Engineer: The binder covers a surface where strands, loops and helices of an archaeal 30S ribosomal protein S25e, from Thermoprotei, come together.

The target sequence is: MSRRREKGESVELPPDVPRELFEKLRRDVGKGALRALTPYSLAQEYGIKISTAKKLLREAARHGLLELYSGGRRTPIYLARKK

The starting design, a 90-residue minibinder, is: SLKEAIDSVPDKEVVANGGLSDKAIDALADGVVAEFPGHSKEDIAAELAKFPADEAARMVKDIKARTGGELSEQEAFEFIIQAYIDMITS

Predicted starting complex, target first:
């Protein structure tokens, strides 16, 4: 029974991206609690290092949860992608 | 704190002046060096003086539109400052 889903869906996080934090981010974005983020704002919100926040945001964008907004080269901001 | 400094930068004043005021730069630089100890206040202030106010004004409108108006212009502006600080401290 099983459902092939147990193998395919969850293998896409790099080992240096904490799965619990990624799942928390998915939930917070999905329920509309976080609509725009920078590495600084996520680090403050979750009490984590900015380097960890950067990795989480990059992976969230890769998974389609966030969209990287770069209105020039200077100020990347991640915006929530509501379905 | 850096967050308090960012939250007190008025978007309309920055747009009207074409840049961050000297007062805003001083407060932001103090906040940045307190949170990122490997940087000099003088170097951070010089980078903040280059803040691209006209580009930021266009980004505020675009971000507000993309978020369905759920962010105010001031809130969008604060995220742009945060992103700029992240870039110059990287």
């Amino acid at each position: 029974m099983s459902r092939r889903r147990e193998k395919g869906e969850s293998v896409e996080l790099p080992p240096d991206v904490p799965r619990e934090l990624f799942e928390k981010l998915r939930r917070d974005v999905g329920k509309g609690a976080l609509r725009a983020l920078t590495p600084y704002s996520l680090a403050q919100e979750y009490g984590i290092k900015i380097s960890t926040a950067k990795k989480l945001l990059r992976e969230a964008a890769r998974h389609g949860l966030l969209e990287l907004y770069s209105g020039g080269r200077r100020t990347p901001i991640y915006l929530a992608r509501k379905k | 704190s850096l967050k308090e400094a960012i939250d007190s930068v008025p978007d309309k004043e920055v747009v009207a002046n074409g840049g961050l005021s000297d007062k805003a730069i001083d407060a932001l630089a103090d906040g940045v060096v307190a949170e990122f100890p490997g940087h000099s206040k003088e170097d951070i202030a010089a980078e903040l003086a280059k803040f691209p106010a006209d580009e930021a004004a266009r980004m505020v409108k675009d971000i507000k539109a993309r978020t369905g108006g759920e962010l105010s212009e001031q809130e969008a502006f604060e995220f742009i400052i945060q992103a700029y600080i992240d870039m110059i401290t990287s």

What does that surface offer?

Analyst: The target's strands present Glu67, Tyr69, Ile77 and Leu79, flanked by loops around Arg35 and Arg74, with Tyr40 and Ile50 on nearby helices. The binder meets them mainly with its fifth and sixth helices. All structures and binding effects here, however believable, are computed rather than measured.

Engineer: The first trial changes the binder's Met59 to Tyr and Gln82 to Phe. What happens?

Analyst: The variant is predicted to bind worse. Met59 lies against the target's Tyr69 and Gly71, and Gln82 hydrogen bonds to its Thr38. The variant cannot be placed reliably. Rigid rings may fit poorly, and Phe cannot make that bond, but either mutation could be responsible.

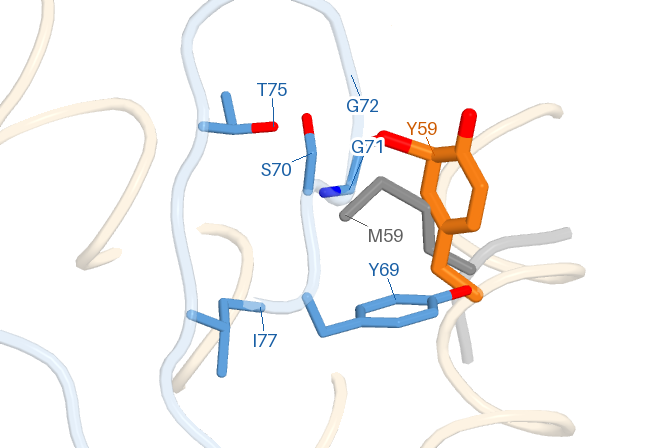
Met59 to Tyr near the target's Tyr69 and Gly71, with the old side chain gray, the new one orange and target residues blue. Throughout, dashed lines are the polar contacts of just the one model drawn; the text counts only contacts that most of the models share.

Engineer: What about Glu35 to Gln with Ile80 to Asn?

Analyst: This pair is inferior by the score. Glu35 only grazes the target, whereas Ile80, on the sixth helix, rests against the target's Ile77. No dependable binding arrangement emerges. A polar amide at that hydrophobic contact is the likelier cause, though it is not isolated.

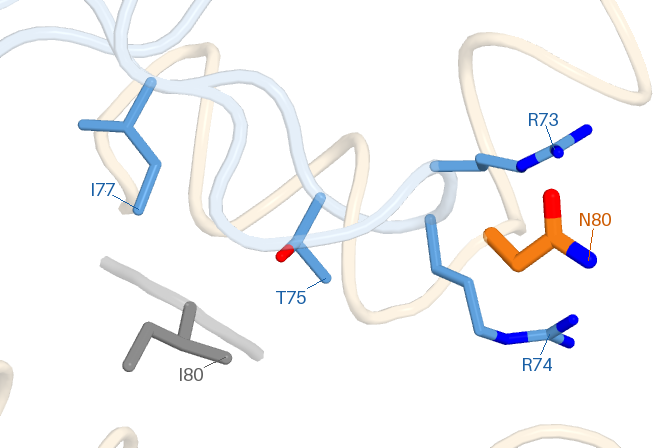
Ile80 to Asn, laid onto the earlier design's pose, near the target's Thr75 and Ile77.

Engineer: And Met59 to Gln with Ile63 to Arg?

Analyst: Together they are predicted to be deleterious. Both original residues sit on the fifth helix and cover the target's Tyr69, and the variant's placement is uncertain. Polar and charged groups probably suit that ring less well. The starting design stays the best design so far.

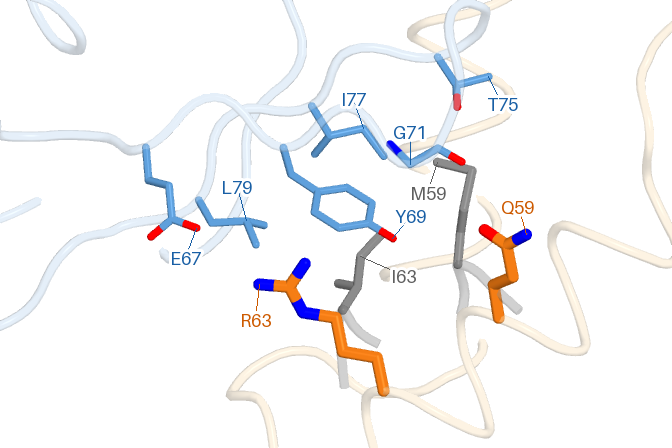
Met59 to Gln and Ile63 to Arg, laid onto the earlier design's pose, near the target's Tyr69 and Leu79.

Engineer: How do Arg66 to Lys and Asp86 to Thr fare?

Analyst: They are predicted to be neutral and are not kept. Lys66 still touches the target's Tyr69 and Leu79 but lacks the arginine's salt bridge to Glu67. Thr86 meets the target's Pro39, as Asp did. A new hydrogen bond from the binder's Glu35 to the target's Tyr40 may offset the lost bridge.

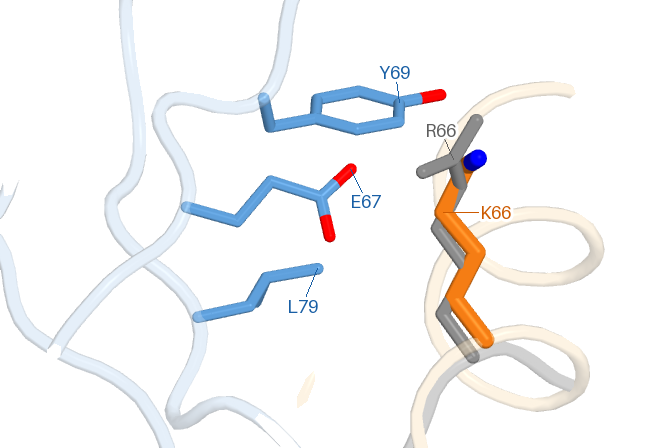
Arg66 to Lys beside the target's Glu67, Tyr69 and Leu79.

Engineer: What comes of Pro52 to Glu with Phe79 to Leu?

Analyst: This variant is predicted to bind better and becomes the best design so far. On the sixth helix, Phe79 touches only the target's Ala36, while Leu also reaches Leu37 and Thr38. A branched chain may follow that loop more closely than a flat ring. Binder loop position 52 makes no lasting contact either way, although its share cannot be separated.

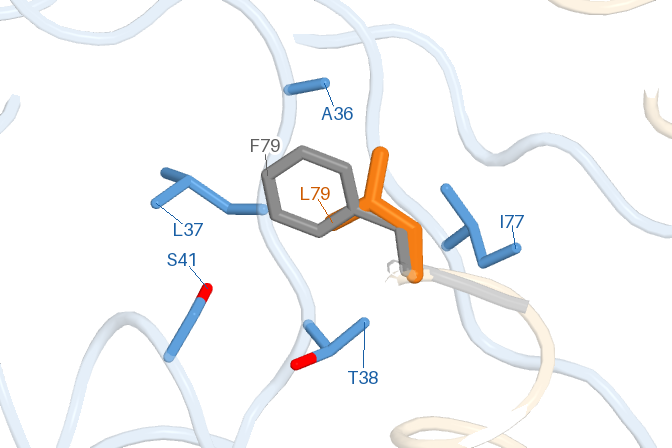
Phe79 to Leu beside the target's Ala36, Leu37 and Thr38.

Engineer: On that design, what does Ala83 to Tyr do?

Analyst: It is predicted to bind far worse. Ala83, on the sixth helix, nestles against the target's Thr75, Pro76 and Ile77. With Tyr, the complex has no trustworthy arrangement, which suggests too little room for a ring.

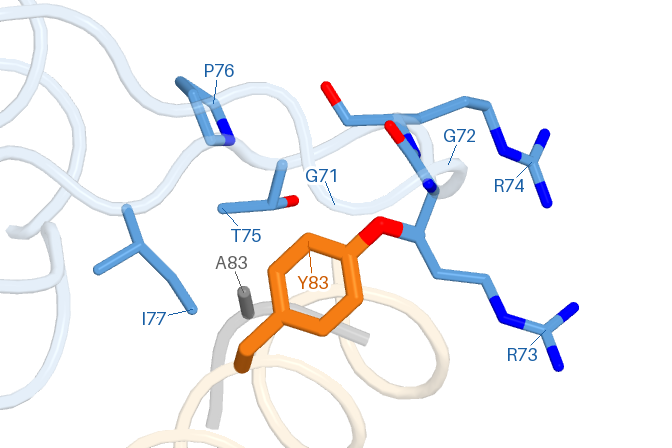
Ala83 to Tyr near the target's Thr75, Pro76 and Ile77.

Engineer: And Asp86 to Thr on its own?

Analyst: The score is about level, so Asp stays. In this design Asp86 forms a salt bridge with the target's Lys54, while Thr instead contacts Pro39 and Pro76. An ion pair and modest nonpolar contact seem to be worth about the same here.

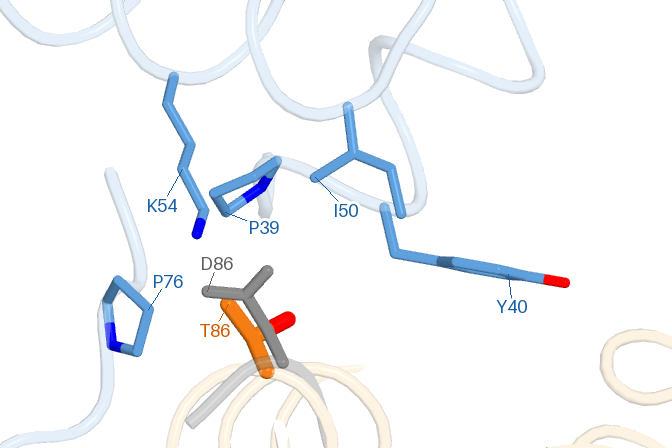
Asp86 to Thr near the target's Pro39, Lys54 and Pro76.

Engineer: What about Met87 to Arg, near the binder's C-terminus?

Analyst: That is predicted to be neutral and is left behind. Met87 only brushes the target's Arg74. Arg87 brings a positive charge close to the target's Arg73, but the binder's Glu52 gains a salt bridge to that same residue, so the effects may cancel.

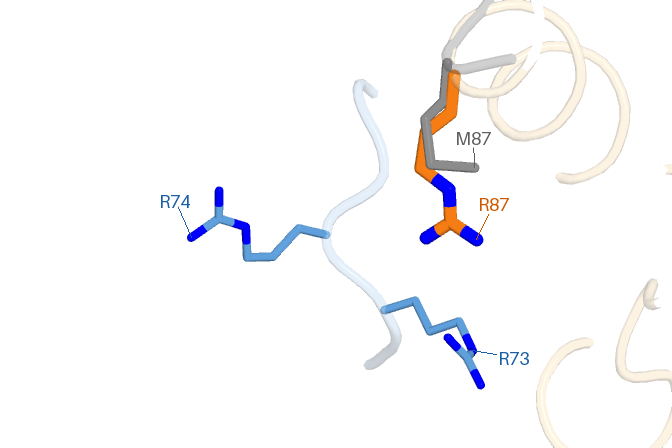
Arg replacing Met87, beside the target's Arg73 and Arg74.

Engineer: How does Thr67 to Val fare?

Analyst: Val is superior by the score and is carried forward. In the loop after the fifth helix, Thr67 only skims the target's Arg35, Leu79 and Lys82, whereas Val settles against Arg35 and Leu79. Swapping a hydroxyl for a methyl preserves the shape and probably suits the leucine and the arginine's hydrocarbon stem.

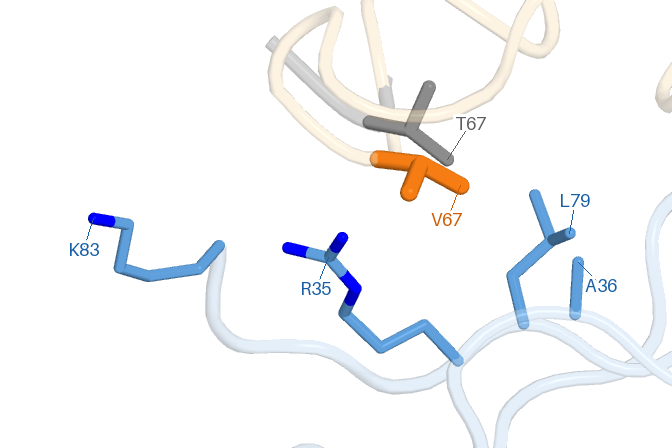
Thr67 to Val near the target's Arg35 and Leu79.

Engineer: What happens with Asp62 to Glu and Asp86 to Met?

Analyst: The pair is predicted to be beneficial, and both join the best design so far. Glu62 keeps the hydrogen bond and contact with the target's Tyr69. Met86 gives up the bridge to the target's Lys54, keeps Pro76 and adds Tyr40 and Ile50. The binder's Glu35 and Phe36 also gain contact with Tyr40, and its Leu71 with the target's Ala36. Wider nonpolar coverage may explain the gain, but neither mutation is isolated.

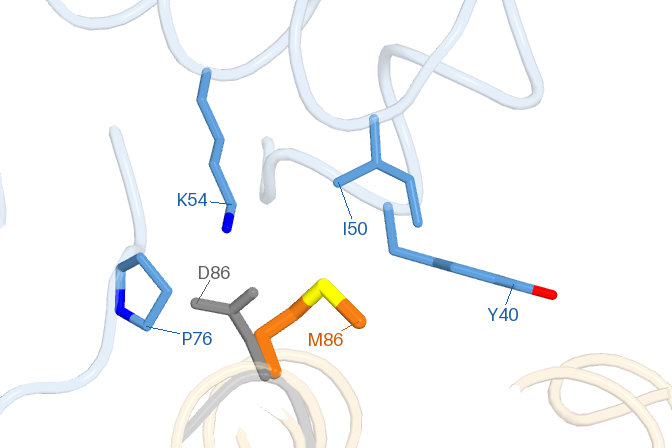
Asp86 to Met among the target's Tyr40, Ile50, Lys54 and Pro76.

Engineer: And Ile63 to Pro?

Analyst: It is predicted to be strongly deleterious. Ile63 spans the target's Tyr69, Ile77 and Leu79, and the variant cannot be positioned with any certainty. Proline is shorter and lacks the backbone hydrogen a helix needs, so it probably both uncovers that patch and distorts the fifth helix.

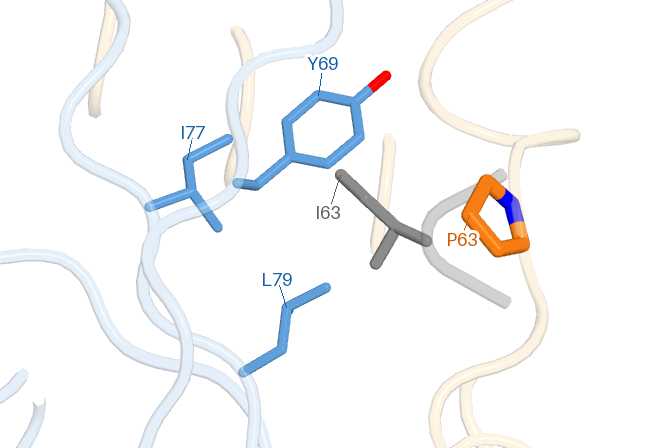
Ile63 to Pro, laid onto the earlier design's pose, near the target's Tyr69, Ile77 and Leu79.

Engineer: What about Lys3 to Ile with Tyr84 to Ile?

Analyst: They are predicted to be neutral, and neither is kept. On the first helix, position 3 trades a backbone hydrogen bond to the target's Tyr40 for contact with Tyr40 and Gln44. Position 84 loses touch with the target's Arg73. The binder's Gly68 gains a backbone bond to the target's Ala80, while Arg66 leaves the target's Leu79. These exchanges seem to balance.

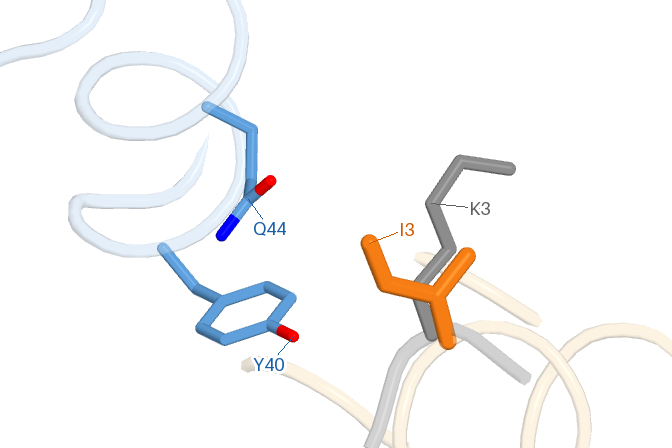
Lys3 to Ile beside the target's Tyr40 and Gln44.

Engineer: How do Arg58 to Glu and Glu62 to Met do?

Analyst: The variant is far inferior by the score. Met62 still touches the target's Tyr69 but cannot keep the hydrogen bond, and the binder's Phe36 and Leu71 lose the target's Tyr40 and Ala36, respectively. The missing bond is a plausible cause. Position 58 has no persistent target contact, yet reversing its charge could disturb the fifth helix.

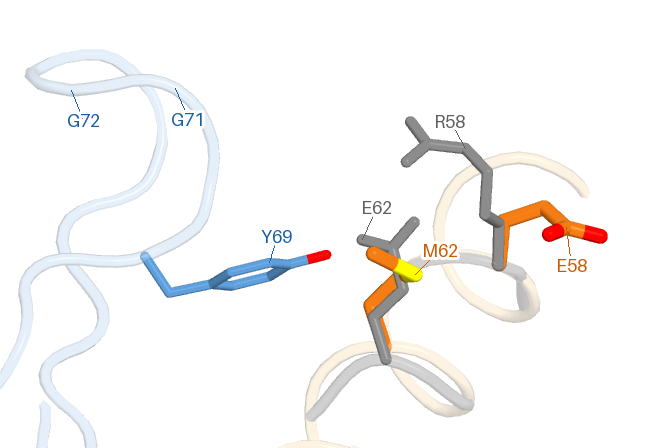
Arg58 to Glu and Glu62 to Met near the target's Tyr69 and Gly71.

Engineer: What does Ala83 to Ser do?

Analyst: Ser is predicted to bind better and is adopted. It stays against the target's Thr75 and Ile77, drops Pro76 and adds a hydrogen bond to the Thr75 backbone. A small hydroxyl apparently finds a partner without crowding. The binder's Met59 shifts from the target's Thr75 to Arg74, which Tyr84 also reaches. The binder's Gly68 bonds to the target's Ala80, though Phe36 loses the target's Tyr40.

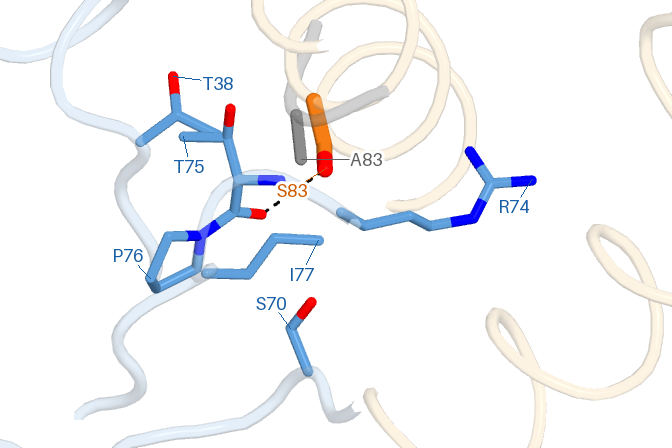
Ala83 to Ser near the target's Thr75, Pro76 and Ile77.

Engineer: And Phe36 to Val with Arg66 to Glu?

Analyst: That combination is predicted to be deleterious. The shorter Val36, in a loop, no longer reaches the target's Ile50. Glu66 keeps touching the target's Tyr69, but the salt bridge to Glu67 goes, as do the contacts of the binder's Glu55, Met59 and Tyr84 with the target's Arg74. Since Lys66 is tolerated without that bridge in an earlier pair, charge repulsion or the lost phenyl ring may matter more.

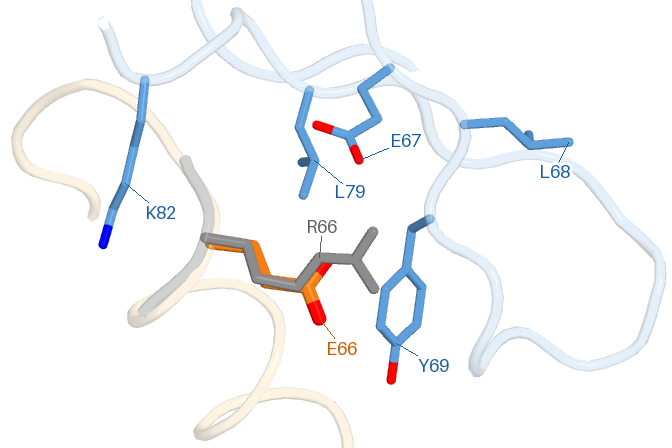
Arg66 to Glu beside the target's Glu67 and Tyr69.

Engineer: What about Glu70 to Leu?

Analyst: By the score, Leu is inferior. Glu70, in the loop before the sixth helix, has a backbone hydrogen bond with the target's Arg35, while Leu merely leans on it. The binder's Gly68 and Tyr84 also lose the target's Ala80 and Arg74, respectively. An acid probably suits this positively charged neighborhood and may help hold the loop's shape.

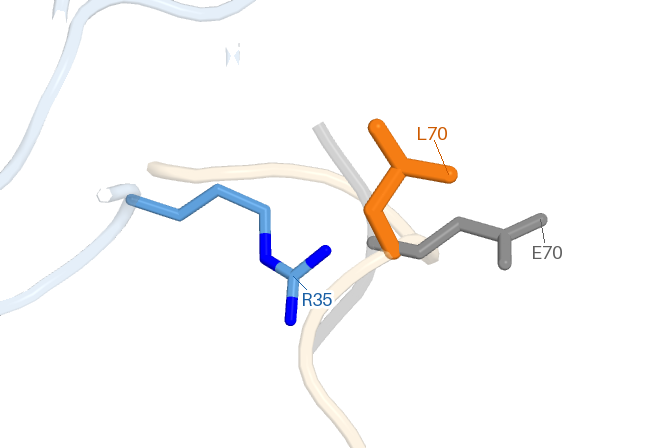
Glu70 to Leu beside the target's Arg35.

Engineer: How does Ser83 to Tyr fare?

Analyst: It is predicted to bind much worse. Tyr touches the target's Gly71, Thr75 and Ile77 but loses the bond to the Thr75 backbone, and the binder's Glu55, Met59 and Tyr84 all let go of the target's Arg74. Tyr also does badly in place of Ala, so bulk is the likely problem.

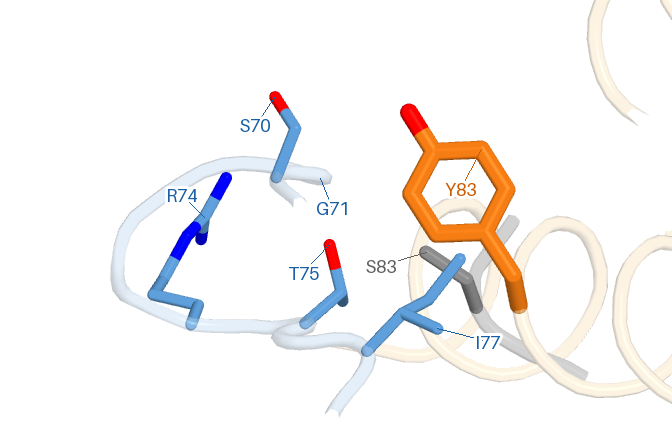
Ser83 to Tyr near the target's Gly71, Thr75 and Ile77.

Engineer: And Asp11 to Tyr with Glu52 to Pro?

Analyst: The pair is predicted to be neutral and is not kept. Position 11, on the second helix, has no stable target contact with either residue. Pro52 just grazes the target's Arg74, which the binder's Tyr84 leaves. Restoring Pro at no apparent cost hints that Leu79 drives the earlier paired gain, without proving it.

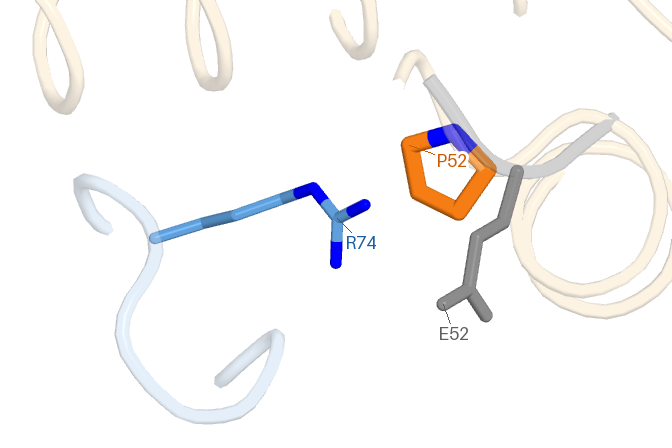
Glu52 to Pro near the target's Arg74.

Engineer: Which design is the best overall?

Analyst: The one carrying Pro52 to Glu, Asp62 to Glu, Thr67 to Val, Phe79 to Leu, Ala83 to Ser and Asp86 to Met. It is predicted to bind far better than the start, with a confidently modelled interface.

Its sequence is: SLKEAIDSVPDKEVVANGGLSDKAIDALADGVVAEFPGHSKEDIAAELAKFEADEAARMVKEIKARVGGELSEQEAFELIIQSYIMMITS

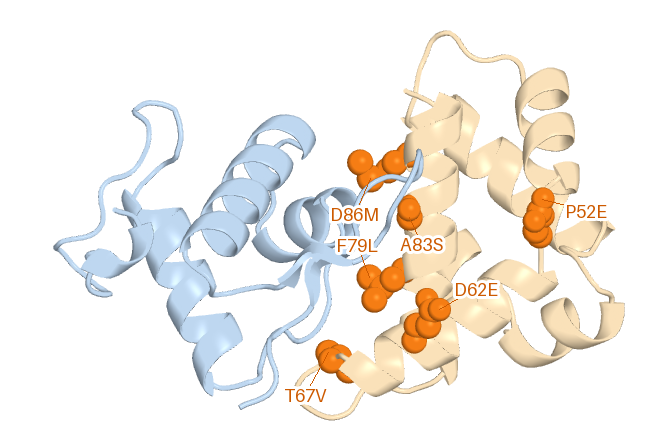
The whole final complex, with the target pale blue, the binder pale orange and side chains that differ from the start as orange spheres.

Engineer: So what does this target want from a binder?

Analyst: The predictions favor nonpolar cover for its strands, with Ile63 over the target's Tyr69 and Leu79, and Val67 against its Leu79 and Arg35. On the sixth helix they favor the binder's Leu79 along the target's Ala36 to Thr38, and Met86 near its Pro39 and Tyr40, although both arrive with partner mutations.

They also favor well-placed polar groups: an acid at binder position 62 bonding to the target's Tyr69, Glu70 beside its Arg35, and a small Ser83 bonding to its Thr75 backbone. Binder position 66 seems to prefer a positive charge near the target's Glu67.

The clearest things to avoid in the binder are a bulky ring at 83, proline at 63 and leucine at 70. Paired mutations also argue, less firmly, against polar residues at 59, 63 and 80, rings at 59 and 82, shrinking Phe36, an acid at 58 or 66, and losing the hydrogen bond at 62.